The target is a thioesterase from bacteria of the order Rhodospirillales. Its binding site is a stretch of β-strand open to backbone pairing, together with the preceding loop and a neighbouring patch of nonpolar side chains. The structures and outcomes described here are computational predictions, plausible but not verified by experiment.

Target sequence: MSPEASAQPWTILRPHRIRWAECDLYGHVNHAAYLTLFEDLRVDHWQALSGRPVSPEFAGPVVAQIEARYLRAVGFNDEVMLACRVAGFRRTSFVHEYALLKDGEACCTARAVCVITRQDTGEKVPIWAELRDKLLGEGAAEG

Starting minibinder, 64 residues: QDWEERFARAFKKMSEEERKEILRIFEKAFKLSGPANPLYVEFKGELFRISREEFEKYKKEYLQ

Here is the predicted structure of the unmutated complex.
């Protein structure tokens, strides 16, 4: 999936005020804290998209890979918008894109490969027909 | 699901402050989307969705 190929809208937008606990000694959001904030969006998106909770009783997304770019520092008490979308998918996986936006500008972006996995066996689960239709309807590219 | 109907029911139950707050969040979301609509906005642990047309109606009535 190429960034130049997509003008896809964000699927979920969530306002967030940066907390003291999310910052490091230098007063900026710790790089690892961004991943925890994006995890909340991944959970929300999966539930909205699939109609299934994220729980050990159901197949659900497991992050196989995540990469992040830290573009501008964000500090304590900043008001930001967290955003996510699915950029594309394959048989058993999808690519989640994330952004933390301040004043309309991306301060951090990330991209995760998520594999739909049975929690009891570790087996990969194919994206079922209804989920595929919703992903296509949200503008995700089928690979 | 009828997301606009769900939003209307929830909005009716919100306080005046909450109504203004969620509409300001939608306003920011639509600015970030450019010509496209965002699919969902999260407010107080719940997901909501309205069209840009519906948002403009709410904005005229409840913001300014």
């Amino acid at each position: 999936m190429s960034p130049e190929a997509s003008a896809q809208p964000w699927t979920i937008l969530r306002p967030h005020r940066i907390r003291w606990a999310e910052c490091d000694l230098y007063g900026h959001v710790n790089h690892a804290a961004y991943l925890t904030l994006f995890e909340d969006l991944r959970v929300d998106h999966w539930q909205a998209l699939s109609g299934r909770p994220v729980s050990p009783e159901f197949a659900g997304p497991v992050v196989a890979q995540i990469e992040a770019r830290y573009l501008r520092a964000v500090g304590f008490n900043d008001e930001v918008m967290l955003a996510c979308r699915v950029a594309g998918f394959r048989r058993t996986s999808f690519v989640h894109e994330y952004a933390l936006l301040k004043d309309g500008e991306a301060c951090c972006t990330a991209r995760a490969v998520c594999v739909i996995t049975r929690q009891d066996t570790g087996e990969k689960v194919p994206i079922w027909a209804e989920l595929r239709d919703k992903l296509l309807g949200e503008g995700a590219a089928e690979g | 699901q009828d997301w606009e109907e769900r939003f209307a029911r929830a909005f009716k139950k919100m306080s005046e402050e909450e109504r203004k707050e969620i509409l300001r969040i939608f306003e920011k979301a639509f600015k970030l989307s450019g010509p496209a609509n965002p699919l969902y906005v999260e407010f107080k642990g719940e997901l909501f969705r309205i069209s840009r047309e519906e948002f403009e109606k709410y904005k005229k009535e409840y913001l300014q």

The binder lays its first strand alongside the target's, with backbone hydrogen bonds from Y40 to target T11 and L13 and from E42 to target L13. Its second helix covers the nonpolar patch, placing I25, K28, A29 and L32 against a surface that includes target L13, P15, M81 and L101. Each candidate is compared with the parent sequence, the best design at that point.

## Candidate 1: E42G

E42G, in the binder's first strand, is expected to help. The glutamate lies against target R14 and forms a salt bridge with it, but also sits near the negative charge of target D44. Glycine gives up these side-chain interactions and keeps the backbone hydrogen bond to target L13. Relief from repulsion may outweigh the lost salt bridge. The mutation is carried forward.

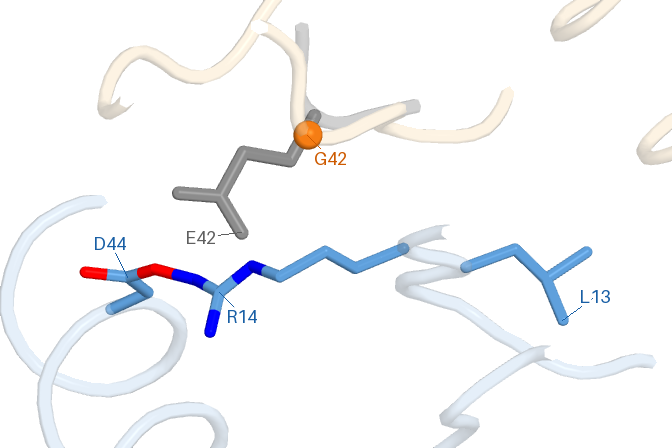
E42G beside target L13, R14 and D44, with the old side chain in gray, the new residue in orange and target residues in blue. Throughout, dashed lines are the polar contacts of just the one model drawn; a bond that most other predictions lack is treated as absent in the text.

## Candidate 2: L32I/S33Q/L39M/V41E

The combination L32I/S33Q/L39M/V41E is expected to hurt. In the parent, helix residue L32 rests on target L13, M81 and L101, and S33 hydrogen-bonds to the backbone of target W10. Strand residues L39 and, faintly, V41 also meet target L13. The candidate cannot be placed reliably on the target, so the loss cannot be traced to a particular contact or mutation.

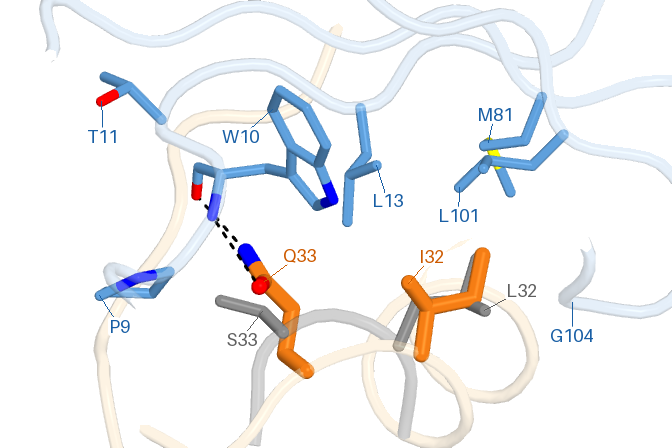
L32I and S33Q with target P9, W10, L13, M81 and L101.

## Candidate 3: L39Y

On its own, L39Y is expected to hurt. Leucine at this first-strand position contacts target L13, and tyrosine keeps that contact while also reaching target T11. The contacts do not explain the result, although they show that touching more of the target need not improve a design.

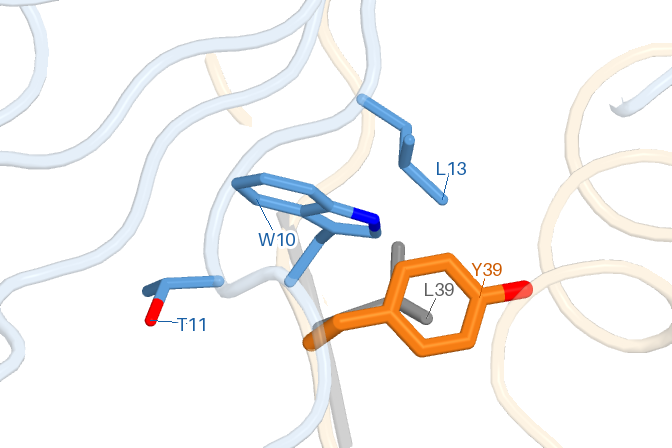
L39Y near target W10, T11 and L13.

## Candidate 4: P35N/G42E/R49Y/E53K

Little net change is expected from P35N/G42E/R49Y/E53K. The restored E42 again pairs with target R14 and approaches target D44. N35, in the loop after the second helix, grazes target P9, while positions 49 and 53 have no lasting contact before or after. The mutations could each be neutral or could offset one another. The parent sequence stays.

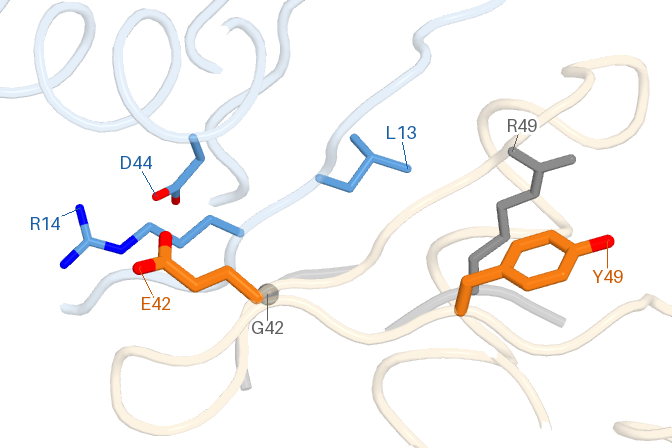
G42E and R49Y, with target L13, R14 and D44.

## Candidate 5: P35N

Taken alone, P35N is expected to help greatly. The proline has no stable target contact and asparagine only brushes target P9, but the surroundings change. Binder S33 gains a backbone-to-backbone hydrogen bond with target W10, and L39 meets target T11, while Y40 and L47 lose their packing against target T11 and I12, respectively.

Removing the rigid proline plausibly lets the loop settle against the target. The result also suggests that the other mutations in candidate 4 masked this benefit. P35N joins the parent sequence.

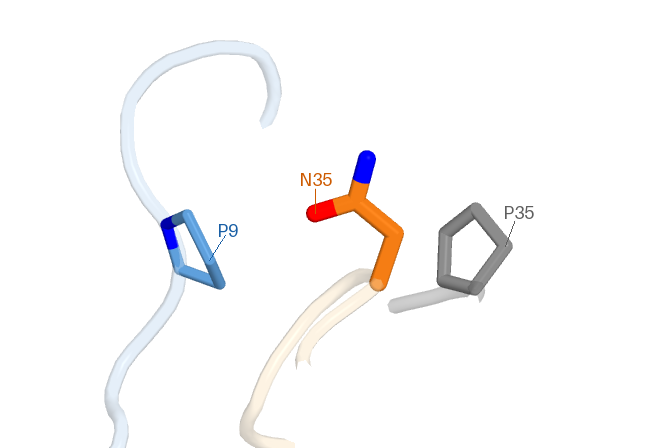
P35N beside target P9.

## Candidate 6: Q1M/I25V/K31E/I50L

Together, Q1M/I25V/K31E/I50L are expected to help. In the second helix, the smaller V25 keeps the nonpolar contact that isoleucine makes with target P15. Position 1 loses a faint contact with target A48, and positions 31 and 50 stay off the interface. Elsewhere, binder L47 regains its contact with target I12. No single mutation can be credited, and all four are carried forward.

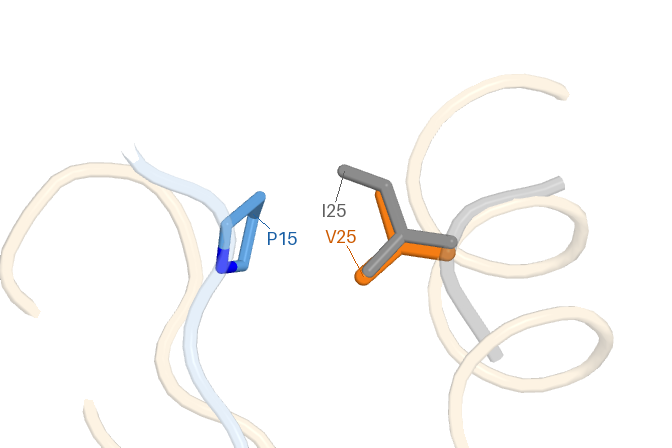
I25V against target P15.

## Candidate 7: A29E

A29E is expected to hurt severely. The parent's alanine points from the second helix onto target L13, and with glutamate the model finds no dependable arrangement of the complex. A space suited to a methyl group probably cannot take a longer side chain, particularly one whose charge would be shielded from water.

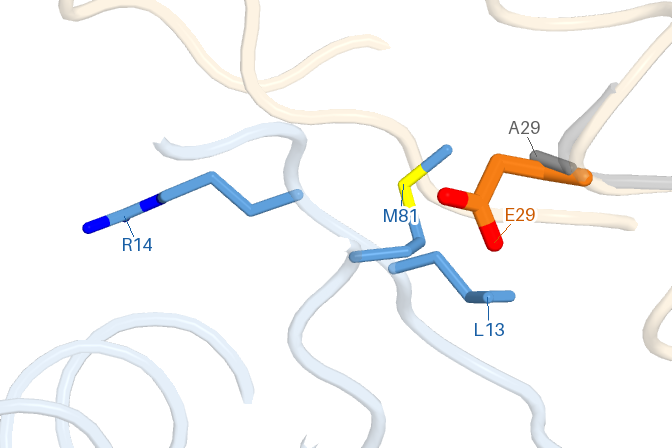
A29E superimposed on the parent's pose, with target L13, R14 and M81.

## Candidate 8: L39K

The strand mutation L39K is expected to hurt badly. Leucine lies across target T11 and L13, whereas the lysine variant has no well-defined position on the target. Lysine offers a long hydrocarbon stem, but its charged tip and lack of branching likely make it a poor substitute on this largely nonpolar surface.

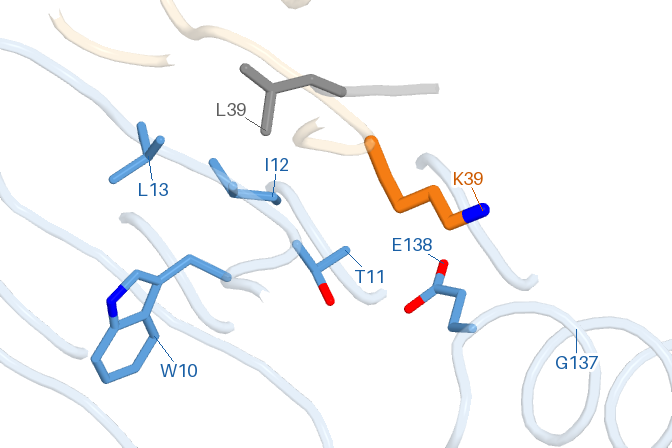
L39K with target W10 through L13, G137 and E138.

## Candidate 9: S33L

At the end of the second helix, S33L is expected to hurt a great deal. Serine nestles against target W10, and the two backbones share a hydrogen bond. With leucine, the binding geometry becomes uncertain. Its bulk may prevent the close approach that this bond requires.

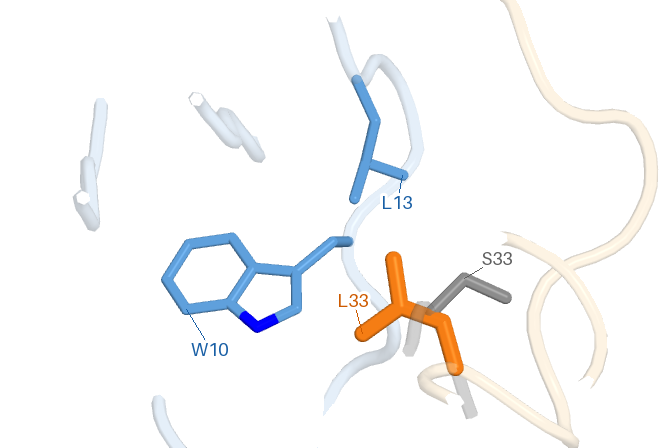
S33L overlaid on the parent's pose, near target W10 and L13.

## Candidate 10: L32E/S33D/P38Y/G42K

L32E/S33D/P38Y/G42K is expected to hurt substantially. E32 occupies leucine's place on target L13, M81 and L101, bringing a charge onto the nonpolar patch. D33 still hydrogen-bonds to the backbone of target W10, but the backbone-to-backbone bond is gone. Y38 adds only glancing contacts.

K42 forms a salt bridge with target D44, yet sits near the positive target R14 and loses the backbone bond to target L13. Buried charge and weaker backbone pairing are both plausible causes, and their shares cannot be separated.

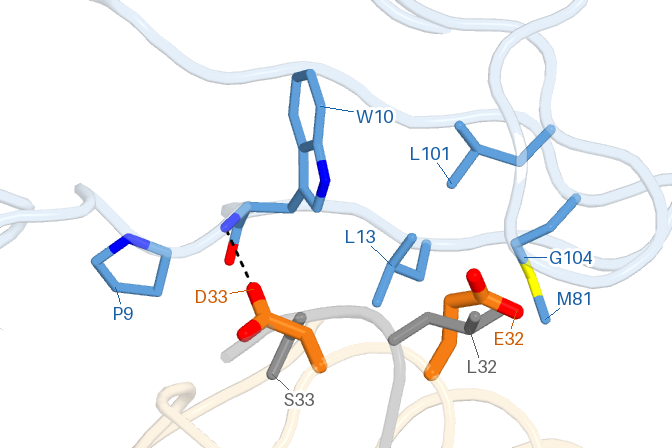
L32E and S33D with target P9, W10, L13, M81 and L101.

## Candidate 11: S33A

Trimming the serine with S33A is expected to hurt. Alanine only skims target P9, W10 and L13, and the backbone hydrogen bond to W10 disappears. Since both alanine and leucine fare worse than serine, small size alone seems insufficient. The hydroxyl may help hold the local backbone in a shape suited to pairing.

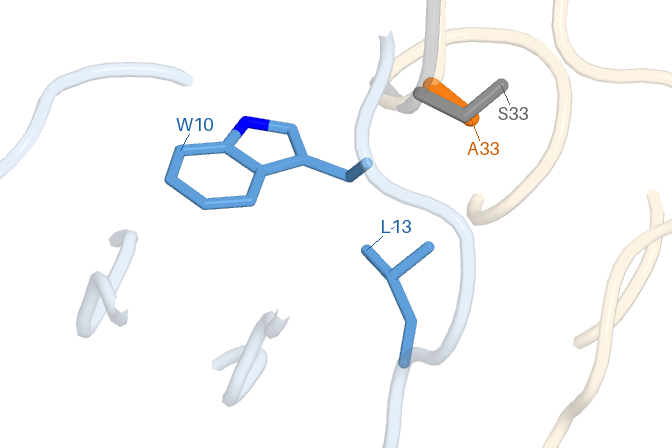
S33A near target W10 and L13.

## Candidate 12: F48Y

F48Y is expected to make little difference. Neither ring has a persistent target contact from this position in the second strand, so the added hydroxyl apparently has nothing to contribute to the interface. The parent sequence keeps F48.

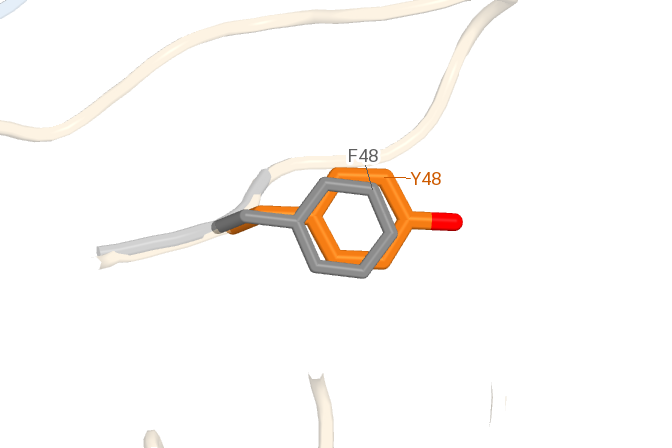
F48Y, with no target residue near enough to be drawn.

## Candidate 13: K28I/S33F/Y40L/L47Y

As a set, K28I/S33F/Y40L/L47Y is expected to hurt sharply, and it yields no trustworthy complex. All four positions touch the target in the parent. K28 meets target M81, S33 meets target W10, and L47 meets target I12 and D44. Y40 pairs with the target strand and lies against target I12 and A48. The bulky F33 is a reasonable suspect given S33L, but the others may contribute.

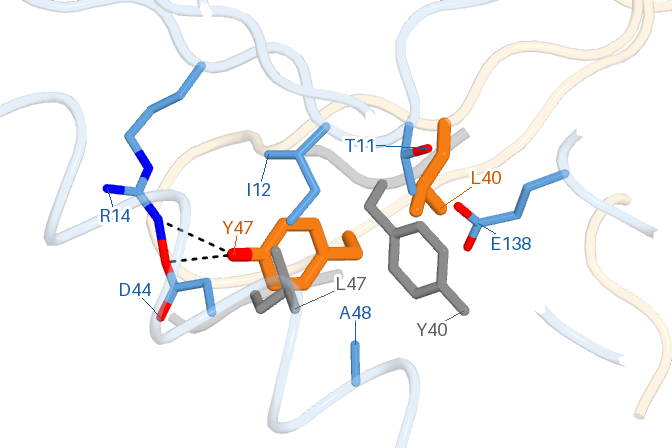
Y40L and L47Y with target T11, I12, R14, D44, A48 and E138.

## Candidate 14: A29R

A29R is expected to hurt greatly. Arginine replaces the small side chain resting on target L13, and the binder no longer has a reliable placement. Glutamate and arginine carry opposite charges but fare alike, which points to size or charge burial, of either sign, as the likely difficulty.

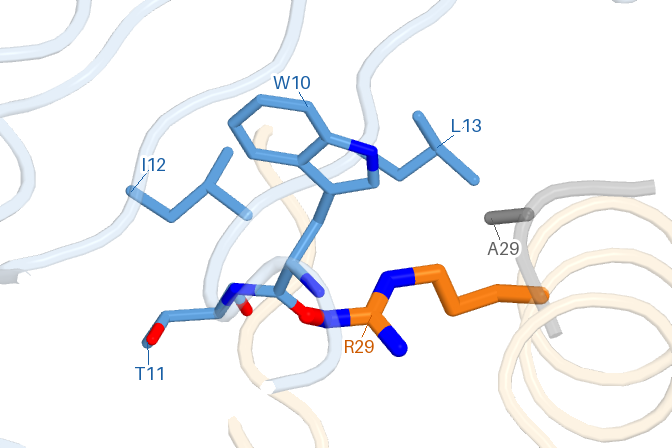
A29R with target W10, T11, I12 and L13.

## Candidate 15: K28R/A36L/V41I/L47W

Introducing K28R/A36L/V41I/L47W is expected to hurt severely. Each mutation enlarges a side chain at the interface: K28 on target M81, A36 on target P9, V41 at the fringe of target L13, and L47 on target I12 and D44. Crowding is a possible explanation, but the modelled complex is too uncertain to locate it.

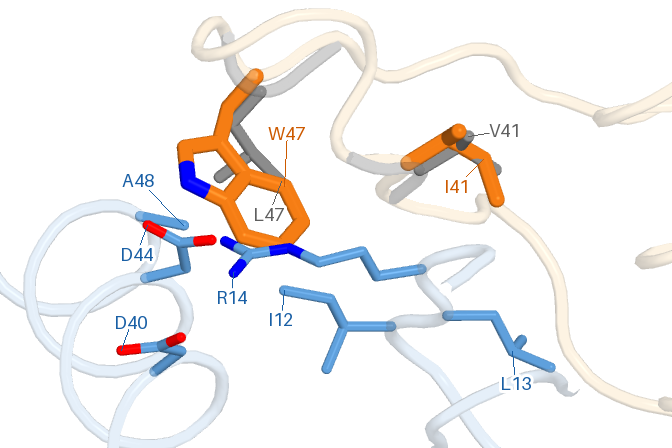
L47W and V41I laid onto the parent's pose, with target I12, L13, R14, D40, D44 and A48.

## Candidate 16: N35W/A36L/L39I/G42M

Across the loop and first strand, N35W/A36L/L39I/G42M is expected to hurt badly. In the parent, N35 and A36 sit by target P9, L39 covers target T11 and L13, and G42 bonds to the backbone of target L13. The candidate has no convincing bound arrangement. Added nonpolar bulk may disturb this closely fitted segment, though no one mutation is isolated.

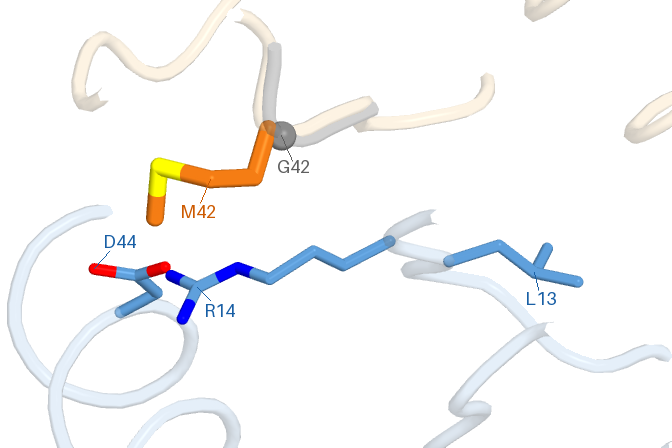
G42M superimposed on the parent's pose, beside target L13, R14 and D44.

## Candidate 17: L47K

In the second strand, L47K is expected to hurt a great deal. Leucine contacts both I12 and D44 of the target. Lysine stays against D44, forms a salt bridge with it and hydrogen-bonds to target Q47, but leaves I12. The new polar interactions, which compete with water, apparently do not repay the loss of a nonpolar side chain here.

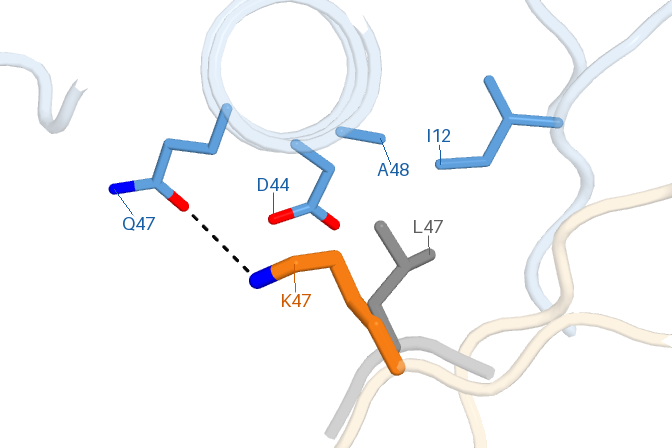
L47K with target I12, D44, Q47 and A48.

## Candidate 18: L32N/G34A/L39R/G42A

L32N/G34A/L39R/G42A is expected to hurt substantially, and the binder shifts on the target. N32 loses leucine's hold on the nonpolar patch, and R39 meets target P9 in place of T11 and L13. A42 keeps its backbone bond and touches target R14, while position 34 remains out of contact. Binder K28 also leaves target M81, and S33 leaves target W10. Losing both leucines may let the helix slide, although the alanines could also play a part.

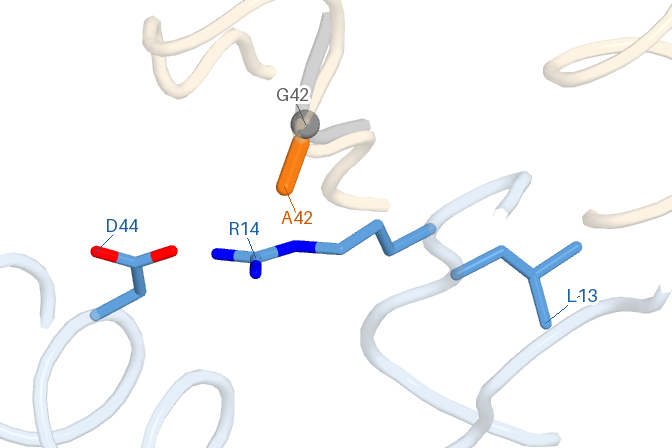
G42A beside target L13, R14 and D44.

## Candidate 19: R49Y

No appreciable change is expected from R49Y. Neither side chain engages the target steadily from this second-strand position. Binder Y40 picks up a contact with target L49 without evident benefit, and the parent sequence is retained.

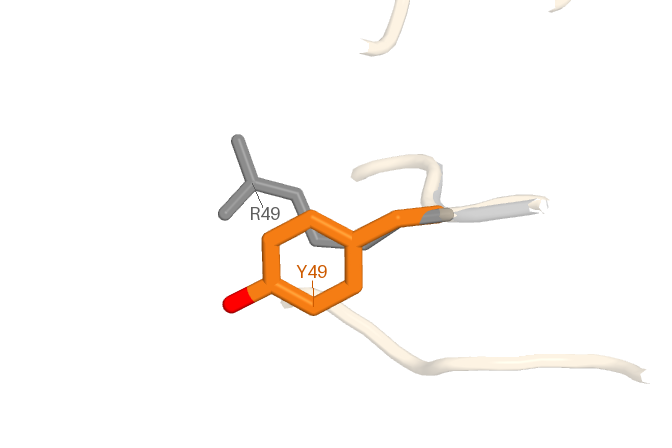
R49Y, with no target residue close enough to show.

## The resulting design

The best design is candidate 6, which carries Q1M/I25V/K31E/P35N/E42G/I50L relative to the start. It is predicted to be far better than the starting binder, and its interface is modelled with confidence.

Final sequence: MDWEERFARAFKKMSEEERKEILRVFEKAFELSGNANPLYVGFKGELFRLSREEFEKYKKEYLQ

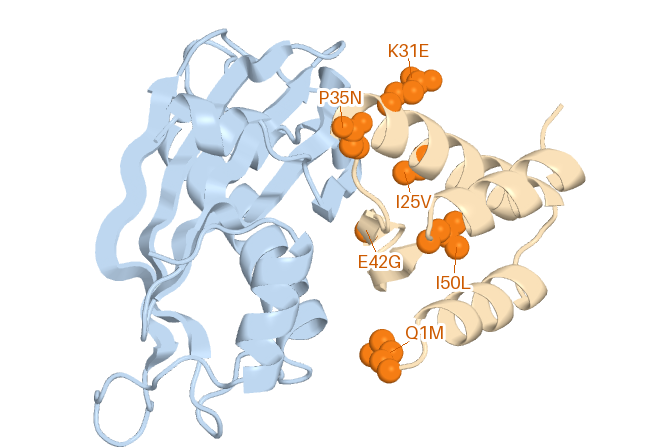
The final complex, with the target in pale blue, the binder in pale orange and side chains that differ from the start as orange spheres.

## What the target wants

The predictions favor backbone pairing along the target's loop and strand, from binder S33 to target W10, Y40 to target T11 and L13, and G42 to target L13. Serine is preferred over both alanine and leucine at 33, and asparagine over proline at 35. Glycine is preferred over glutamate at 42, where a charge of either sign meets one attractive and one repulsive neighbour in target R14 and D44.

Around this pairing, the predictions favor closely fitted nonpolar side chains: alanine at 29 against target L13, leucine at 32 on target L13, M81 and L101, leucine at 39 across target T11 and L13, and leucine at 47 on target I12. The evidence for position 32 comes only from combined mutations. Binder W3, V25, K28 and A36 complete the interface on target A48, P15, M81 and P9, respectively, while tyrosine at 48 or 49 changes little.

The changes to avoid are charged residues at binder positions 29, 39 and 47, probably polar residues at 32, and extra bulk at 33. In these predictions, a salt bridge is a poor exchange for well-fitted nonpolar packing.